Single mutations in a nanobody against ribosomal protein uS10

The target was bacterial uS10, a protein of the small ribosomal subunit.

Target sequence: MATQKIRIRLKAYDSKLLDQSAGEIVETAKRTGAKVAGPIPLPTRINKFTVLRSPHVDKKSREQFEIRTHKRLLDILEPTQQTLDALMKLDLSAGVDVEIKS

Starting nanobody: DVQLVESGGGSVQAGGSLRLSCAASGKTSSLLWMGWFRQAPGKEREGVAAGLTVIDRTYYADSVKGRFTVSLDNAENTVYLQMNSLKPEDTALYYCAAGGIGSSFNSPSKRNIYWGQGTQVTVSS

Co-folded model of the target and the binder:
């Protein structure tokens, strides 16, 4: 049995989509015989920016927006070959960004 | 997000050998597999060989088993294809490919698969 750990970091602008995708990965890993730690939330990244509504500089036309990047971390412990094959076949939403470390 | 650059293609006589290389750059931490596809004139693109980035597991098309060897260098984010005992039927444009969670190397897919530009391999009788 492999002693490896796969660390997966998920990011998305939509926290519901993020949690759905994390759950699909967790379920797939467990169904194929791997153990899972997490998912745990990581600090949300908040980016703020100001948009002028007019091409002219106008104090009253300014708006401020936030973009929030939600993050989750999970570890797949002792992944099987079937685990990795199944992960490749998952249908994750295009709005979820995934990083993998081993 | 991921750029793939192939090298090593060329012309060789039947029975000869070639080694292809493909270096990945960019967001390579998202990759779960790297591998090779090929497309001969008038045929559909087919999978040739692939390896997983996280454990030592490889996959081969039946037509190349025993002759081709795929290997990964995770430190260099590079996949290699050693092609031995080449046949004229191996003549094709060879593409490097890579994908992450939610991709499949068994068939071409535009979703979550990154492709290189291709390198020509020609095997003469």
């Amino acid at each position: 049995m492999a002693t490896q750990k796969i660390r997966i970091r998920l990011k998305a602008y939509d926290s519901k989509l993020l949690d759905q995708s994390a759950g699909e990965i967790v379920e797939t890993a467990k169904r194929t015989g791997a153990k899972v730690a997490g998912p745990i939330p990581l600090p949300t990244r908040i980016n703020k920016f100001t948009v002028l509504r007019s091409p002219h500089v106008d104090k009253k036309s300014r708006e401020q927006f936030e973009i929030r990047t939600h993050k989750r971390l999970l570890d797949i412990l002792e992944p099987t070959q079937q685990t990795l094959d199944a992960l490749m076949k998952l249908d994750l939403s295009a709005g979820v960004d995934v990083e993998i470390k081993s | 997000d991921v750029q793939l650059v192939e090298s090593g293609g060329g012309s060789v006589q039947a029975g000869g050998s070639l080694r292809l290389s493909c270096a990945a750059s960019g967001k390579t931490s998202s990759l779960l597999w790297m591998g090779w596809f090929r497309q001969a004139p008038g045929k559909e693109r087919e999978g040739v060989a692939a390896g997983l980035t996280v454990i030592d597991r490889t996959y081969y098309a039946d037509s190349v088993k025993g002759r081709f060897t795929v290997s990964l260098d995770n430190a260099e984010n590079t996949v290699y294809l050693q092609m031995n005992s080449l046949k004229p039927e191996d003549t094709a444009l060879y593409y490097c490919a890579a994908g992450g969670i939610g991709s499949s190397f068994n068939s071409p897919s535009k979703r979550n698969i990154y492709w290189g530009q291709g390198t020509q391999v020609t095997v003469s009788s």

The site lay where a helix of the target, bearing Gln81, Leu84, Leu87 and Met88, met the strands bearing Ile6, Ile8, Val98 and Ile100. It was largely hydrophobic, with polar residues at its margins. All structures and binding outcomes here were predicted by computer, and none was measured in an experiment.

Each design added one mutation to the working design, the best so far, and was compared with it. Mutated positions belong to the nanobody and are numbered sequentially along its chain, without an antibody numbering scheme.

Design 1. The CDR1 mutation p.Lys27Tyr was expected to leave affinity about the same. Lys27 had formed a salt bridge with target Asp97, whereas the tyrosine made a hydrogen bond to the backbone of target Val98. One polar contact may have compensated for the other. The starting nanobody remained the working design.

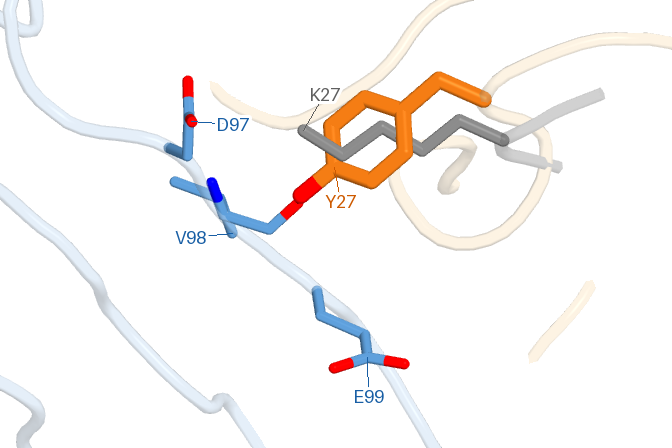
Close-up of p.Lys27Tyr with target Asp97, Val98 and Glu99, showing the old side chain in gray, the new one in orange and target residues in blue. In every panel, a dashed line is a polar contact in that particular model; only those that persist from model to model count as bonds in the text.

Design 2. Also in CDR1, p.Leu32Arg came out behind in the prediction. Leu32 had rested against target Met88 and Ile100, and the arginine variant could not be placed reliably. A charged group is costly to bury among nonpolar side chains, which probably explains the decline. Leucine stayed.

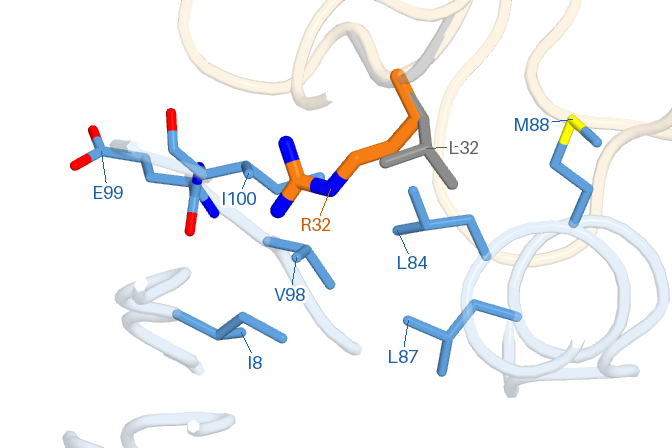
The p.Leu32Arg variant overlaid on the earlier pose, with target Leu84, Met88 and Ile100.

Design 3. With p.Phe105Leu in CDR3, predicted binding was essentially unchanged. Phe105 had no consistent contact with the target at this stage, so there may have been little to lose. The variant's position on the target was uncertain, and the mutation was not kept.

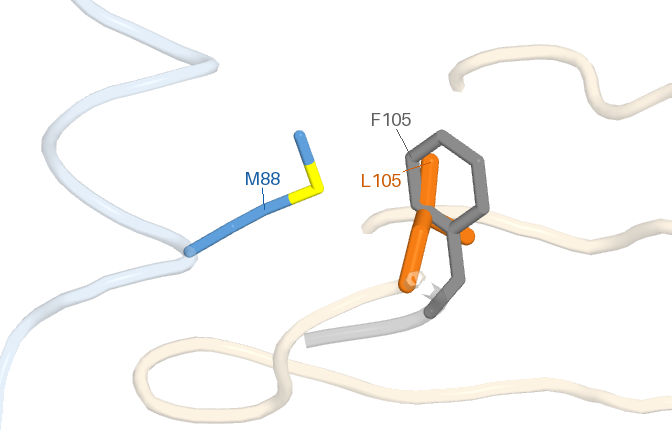
Close-up of p.Phe105Leu with target Met88.

Design 4. The CDR3 mutation p.Ser107Thr was expected to enhance affinity. Neither serine nor threonine touched the target consistently, so direct contacts did not explain the gain. Threonine's branched side chain might have influenced the shape of the loop. This became the working design, and in it the nanobody's Phe105 lay against target Met88.

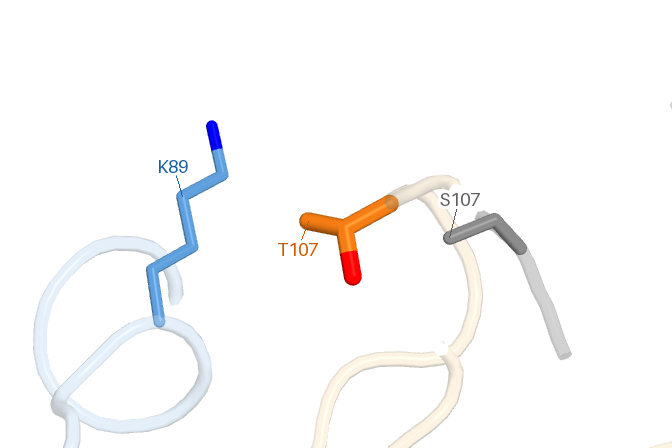
Close-up of p.Ser107Thr with target Lys89, the old nanobody overlaid on the new pose.

Design 5. Removing the CDR3 ring with p.Phe105Gly was expected to hurt greatly. Phe105 now had a contact with target Met88 to lose, and the glycine variant had no dependable binding pose. Glycine offers no side chain for packing and loosens the backbone, and either effect could have contributed. The mutation was dropped.

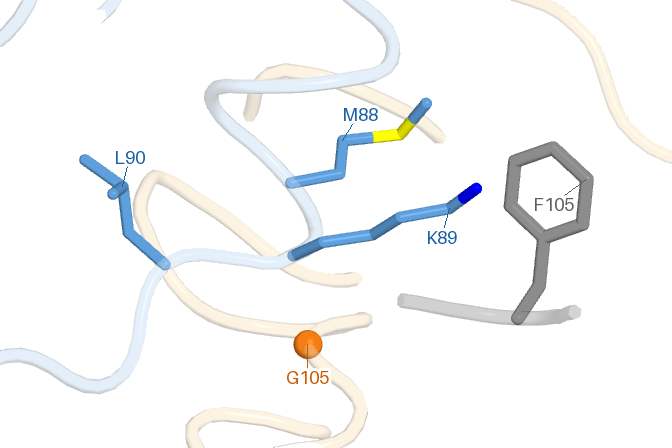
The p.Phe105Gly variant overlaid on the earlier pose, with target Met88, Lys89 and Leu90.

Design 6. In CDR1, p.Leu31Asp was expected to reduce affinity. Leu31 had only grazed target Ile100, and with aspartate the modelled complex became uncertain. So small a contact hardly accounted for the result, although a negative charge near the hydrophobic patch might have been unfavorable. Leu31 was retained.

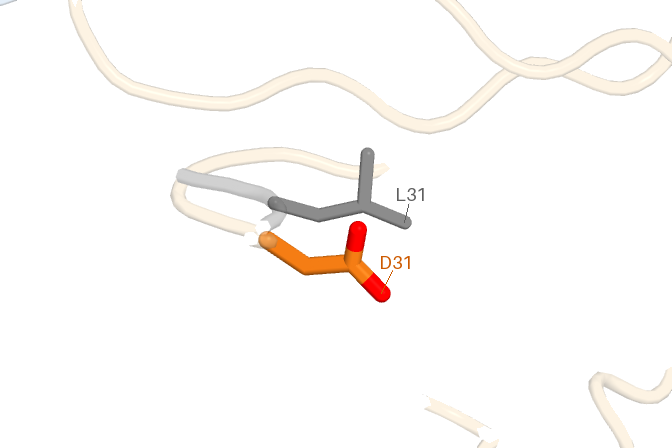
Close-up of p.Leu31Asp, with no target residue near enough to be drawn.

Design 7. The CDR3 mutation p.Ile101Ser fell far behind in the prediction. Ile101 had nestled among target Ile8, Leu92, Val98 and Ile100, while the serine variant found no clear way to dock. A small polar side chain would leave this greasy pocket mostly empty, suggesting that the isoleucine served as an anchor. It stayed in place.

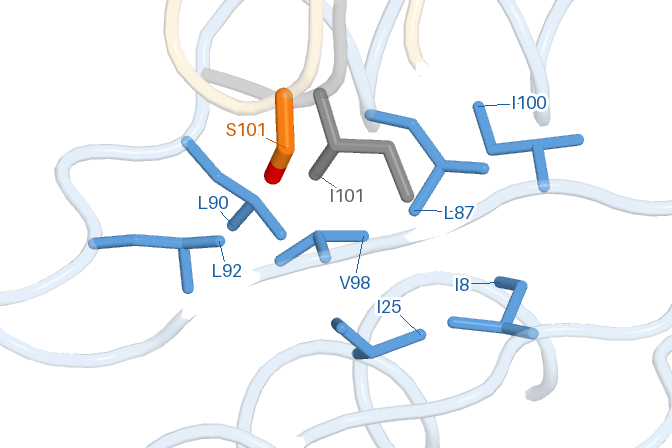
The p.Ile101Ser variant overlaid on the earlier pose, with target Ile8, Leu92, Val98 and Ile100.

Design 8. Further along CDR3, p.Ser103Pro was expected to hurt. Ser103 had made a hydrogen bond to target Met88, backbone to backbone, and the proline variant's placement was unreliable. Proline lacks an amide hydrogen and restricts backbone angles, so it may have been unable to preserve that pairing. The working design was unchanged.

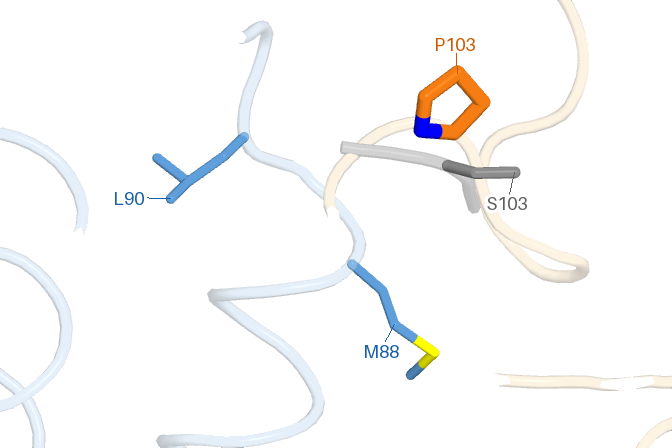
Close-up of p.Ser103Pro with target Met88 and Leu90.

Design 9. The prediction put p.Ser104Trp, also in CDR3, behind the working design. Serine had just brushed target Met88, whereas tryptophan lay against both Met88 and Lys89 of the target. Meanwhile, the nanobody's Phe105 lost its own contact with that methionine. The bulky ring seemed to gain its place at a neighbor's expense, and it was not adopted.

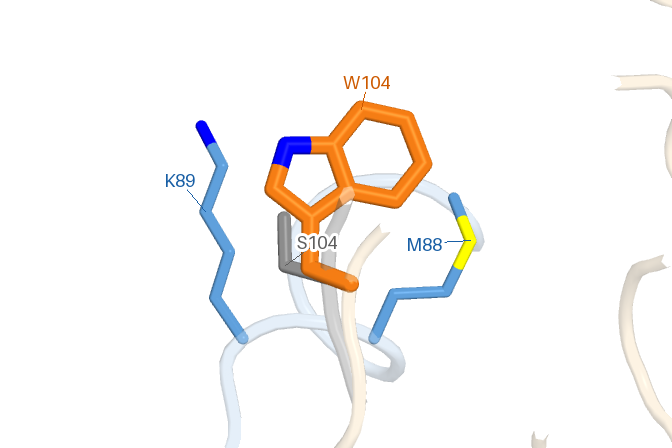
Close-up of p.Ser104Trp with target Met88 and Lys89.

Design 10. Reduced affinity was expected from p.Asn106Asp in CDR3. Asn106 had no lasting contact with the target, yet the aspartate variant could not be positioned with confidence. The contacts offered no explanation for the cost of this similarly sized but charged residue. Asparagine was kept.

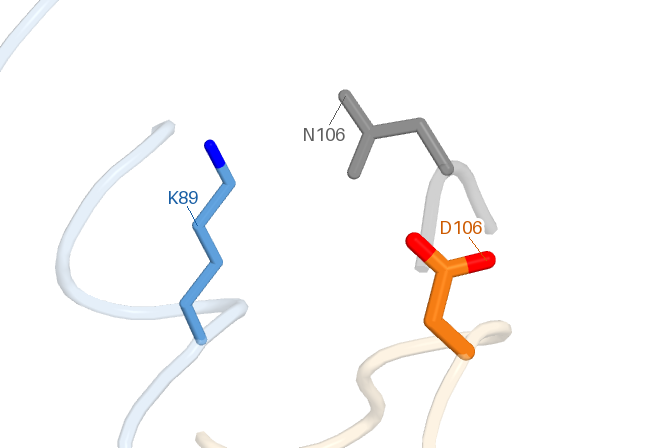
The p.Asn106Asp variant overlaid on the earlier pose, with target Lys89.

Design 11. In CDR2, p.Val54Ile was expected to reduce affinity sharply. Val54 had fitted against target Leu84 and Ser102, but no well-defined complex emerged with isoleucine. Both residues are hydrophobic and branch next to the backbone, so the extra methylene group may simply have lacked room. Valine remained.

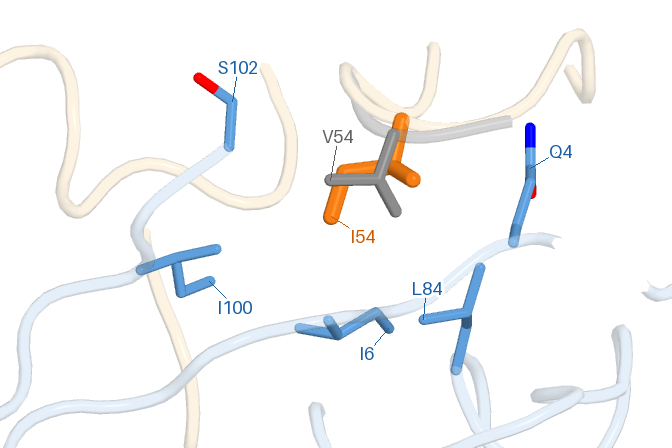
Close-up of p.Val54Ile with target Ile6, Leu84, Ile100 and Ser102.

Design 12. The CDR3 mutation p.Phe105Pro came out far ahead in the prediction. Proline leaned on target Met88, as phenylalanine had. Elsewhere in the nanobody, Tyr59 gained a contact with that methionine and Trp33 lost one. Proline may have stiffened the loop in a suitable shape while preserving nonpolar packing. That would fit the earlier results, in which flexible glycine did much worse and leucine, tried before Thr107 was present, made little difference. The new working design carried Pro105 and Thr107.

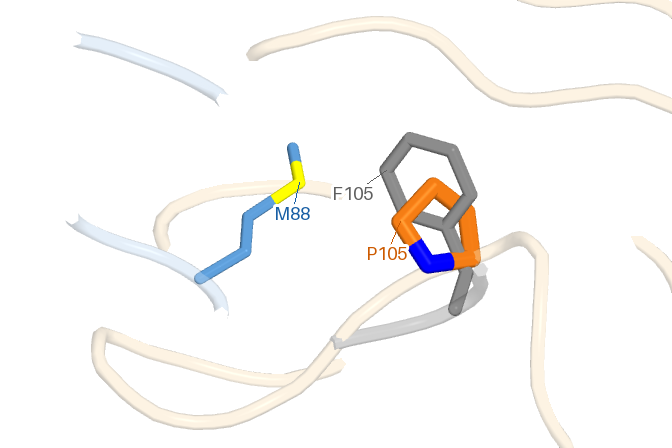
Close-up of p.Phe105Pro with target Met88, the old nanobody overlaid on the new pose.

Design 13. Shortening a CDR2 side chain with p.Arg57Asn was expected to hurt. Arg57 had formed a hydrogen bond with target Gln81 and also lain along target Gln81 and Leu84. Asparagine kept a hydrogen bond to the glutamine but lost the packing, suggesting that arginine's long side chain contributed more than a polar tip. Arg57 was retained.

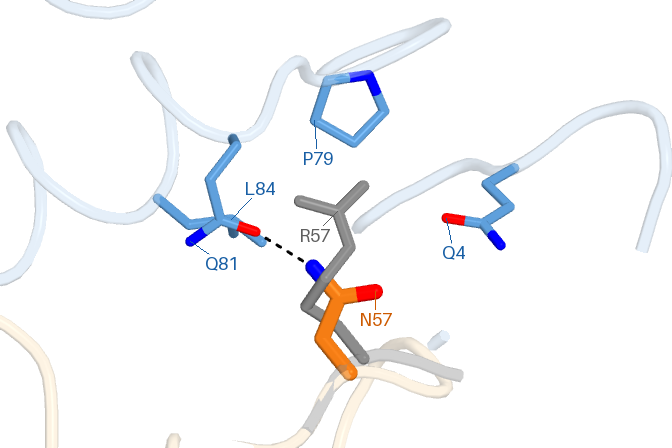
Close-up of p.Arg57Asn with target Gln81 and Leu84.

Design 14. Enlarging a CDR3 side chain with p.Ile101Phe left the design behind in the prediction. Isoleucine had contacted target Leu90, Leu92 and Ile100. Phenylalanine lost the first of these but reached target Ile25, Leu87 and Val98. Next door, the nanobody's Gly102 traded its backbone hydrogen bond with target Leu87 for bonds with target Met88 and Leu90. The ring may have fitted only by displacing the loop. Together with the serine result, this pointed to a pocket suited to a medium-sized hydrophobic residue, and isoleucine stayed.

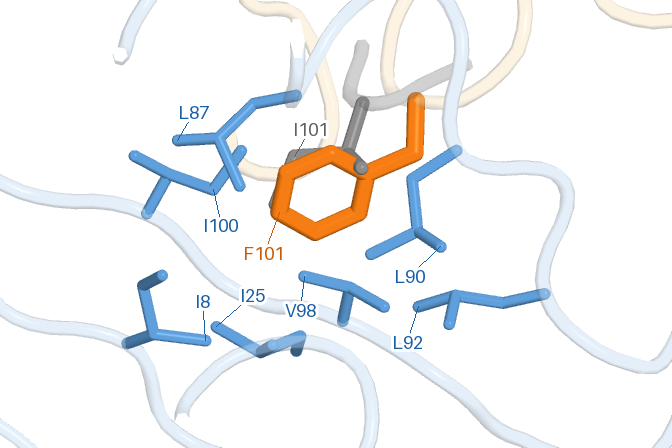
Close-up of p.Ile101Phe with target Ile25, Leu87, Leu90, Leu92, Val98 and Ile100.

Design 15. In CDR2, p.Ile55Leu was expected to help. Leucine preserved isoleucine's contacts with target Gln4 and Leu84 and also reached target Ile6, while the nanobody's Val54 gained a contact with target Lys101. Leucine is the same size but branches farther from the backbone, which probably suited the space between the target's helix and strand. Leu55 joined the working design.

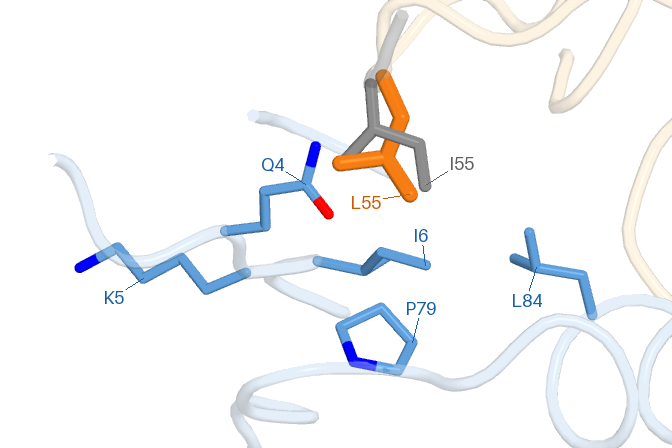
Close-up of p.Ile55Leu with target Gln4, Ile6 and Leu84.

Design 16. Reversing a CDR3 charge with p.Arg111Glu made no clear difference in the prediction. Arg111 had formed a hydrogen bond to the backbone of target Leu92 in the starting complex, but by now it had no persistent contact, and glutamate made none either. That probably explained the tolerance. The mutation was not carried forward.

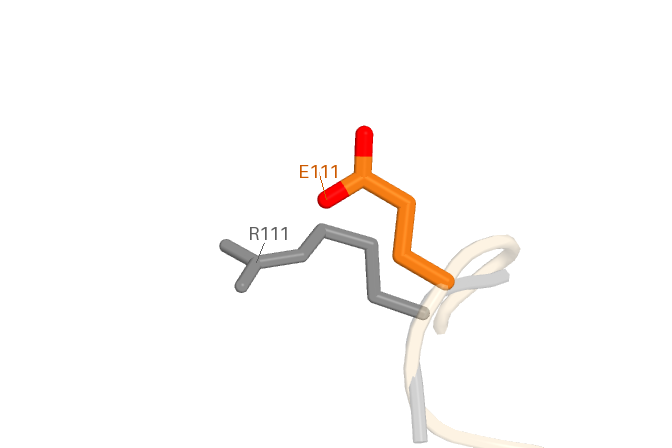
Close-up of p.Arg111Glu, with no target residue near enough to be drawn.

The best design overall was design 15, which combined p.Ile55Leu, p.Phe105Pro and p.Ser107Thr. It came out far ahead of the starting nanobody in the prediction, and its interface was modelled with confidence.

Final nanobody: DVQLVESGGGSVQAGGSLRLSCAASGKTSSLLWMGWFRQAPGKEREGVAAGLTVLDRTYYADSVKGRFTVSLDNAENTVYLQMNSLKPEDTALYYCAAGGIGSSPNTPSKRNIYWGQGTQVTVSS

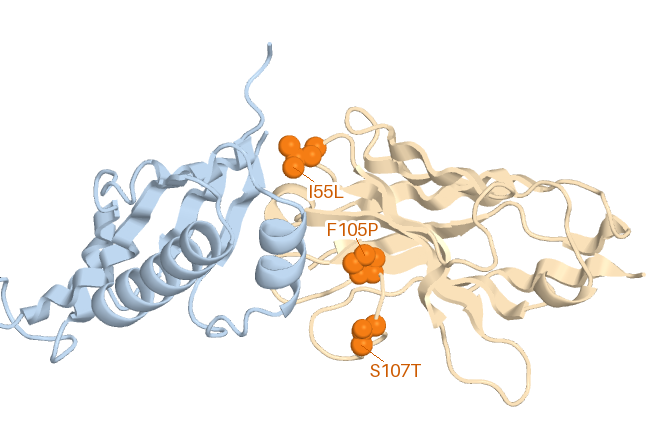
The whole final complex, with the target in pale blue, the nanobody in pale orange and the side chains that differ from the start as orange spheres.

Overall, the predictions favored closely fitting hydrophobic side chains on the nanobody. Ile101 suited the pocket formed by target Ile8, Leu90, Leu92 and Ile100, and Leu32 covered target Met88 and Ile100. In CDR2, Val54 and Leu55 were preferred near target Ile6, along with the long Arg57 against target Gln81 and Leu84. In CDR3, the predictions favored a small residue at 104, proline at 105 against target Met88 and, for less clear reasons, threonine at 107. The backbones of nanobody Ser29, Gly102 and Ser103 paired with those of target Ile100, Leu87 and Met88, respectively. Positions 27 and 111 tolerated the replacements tried.

The nanobody changes to avoid, according to the predictions, were arginine at 32, serine at 101, extra bulk at 54, 101 or 104, a shorter side chain at 57, proline at 103, glycine at 105 and aspartate at 31 or 106. They favored a snug fit and preserved backbone pairing over larger side chains that merely touched more of the target.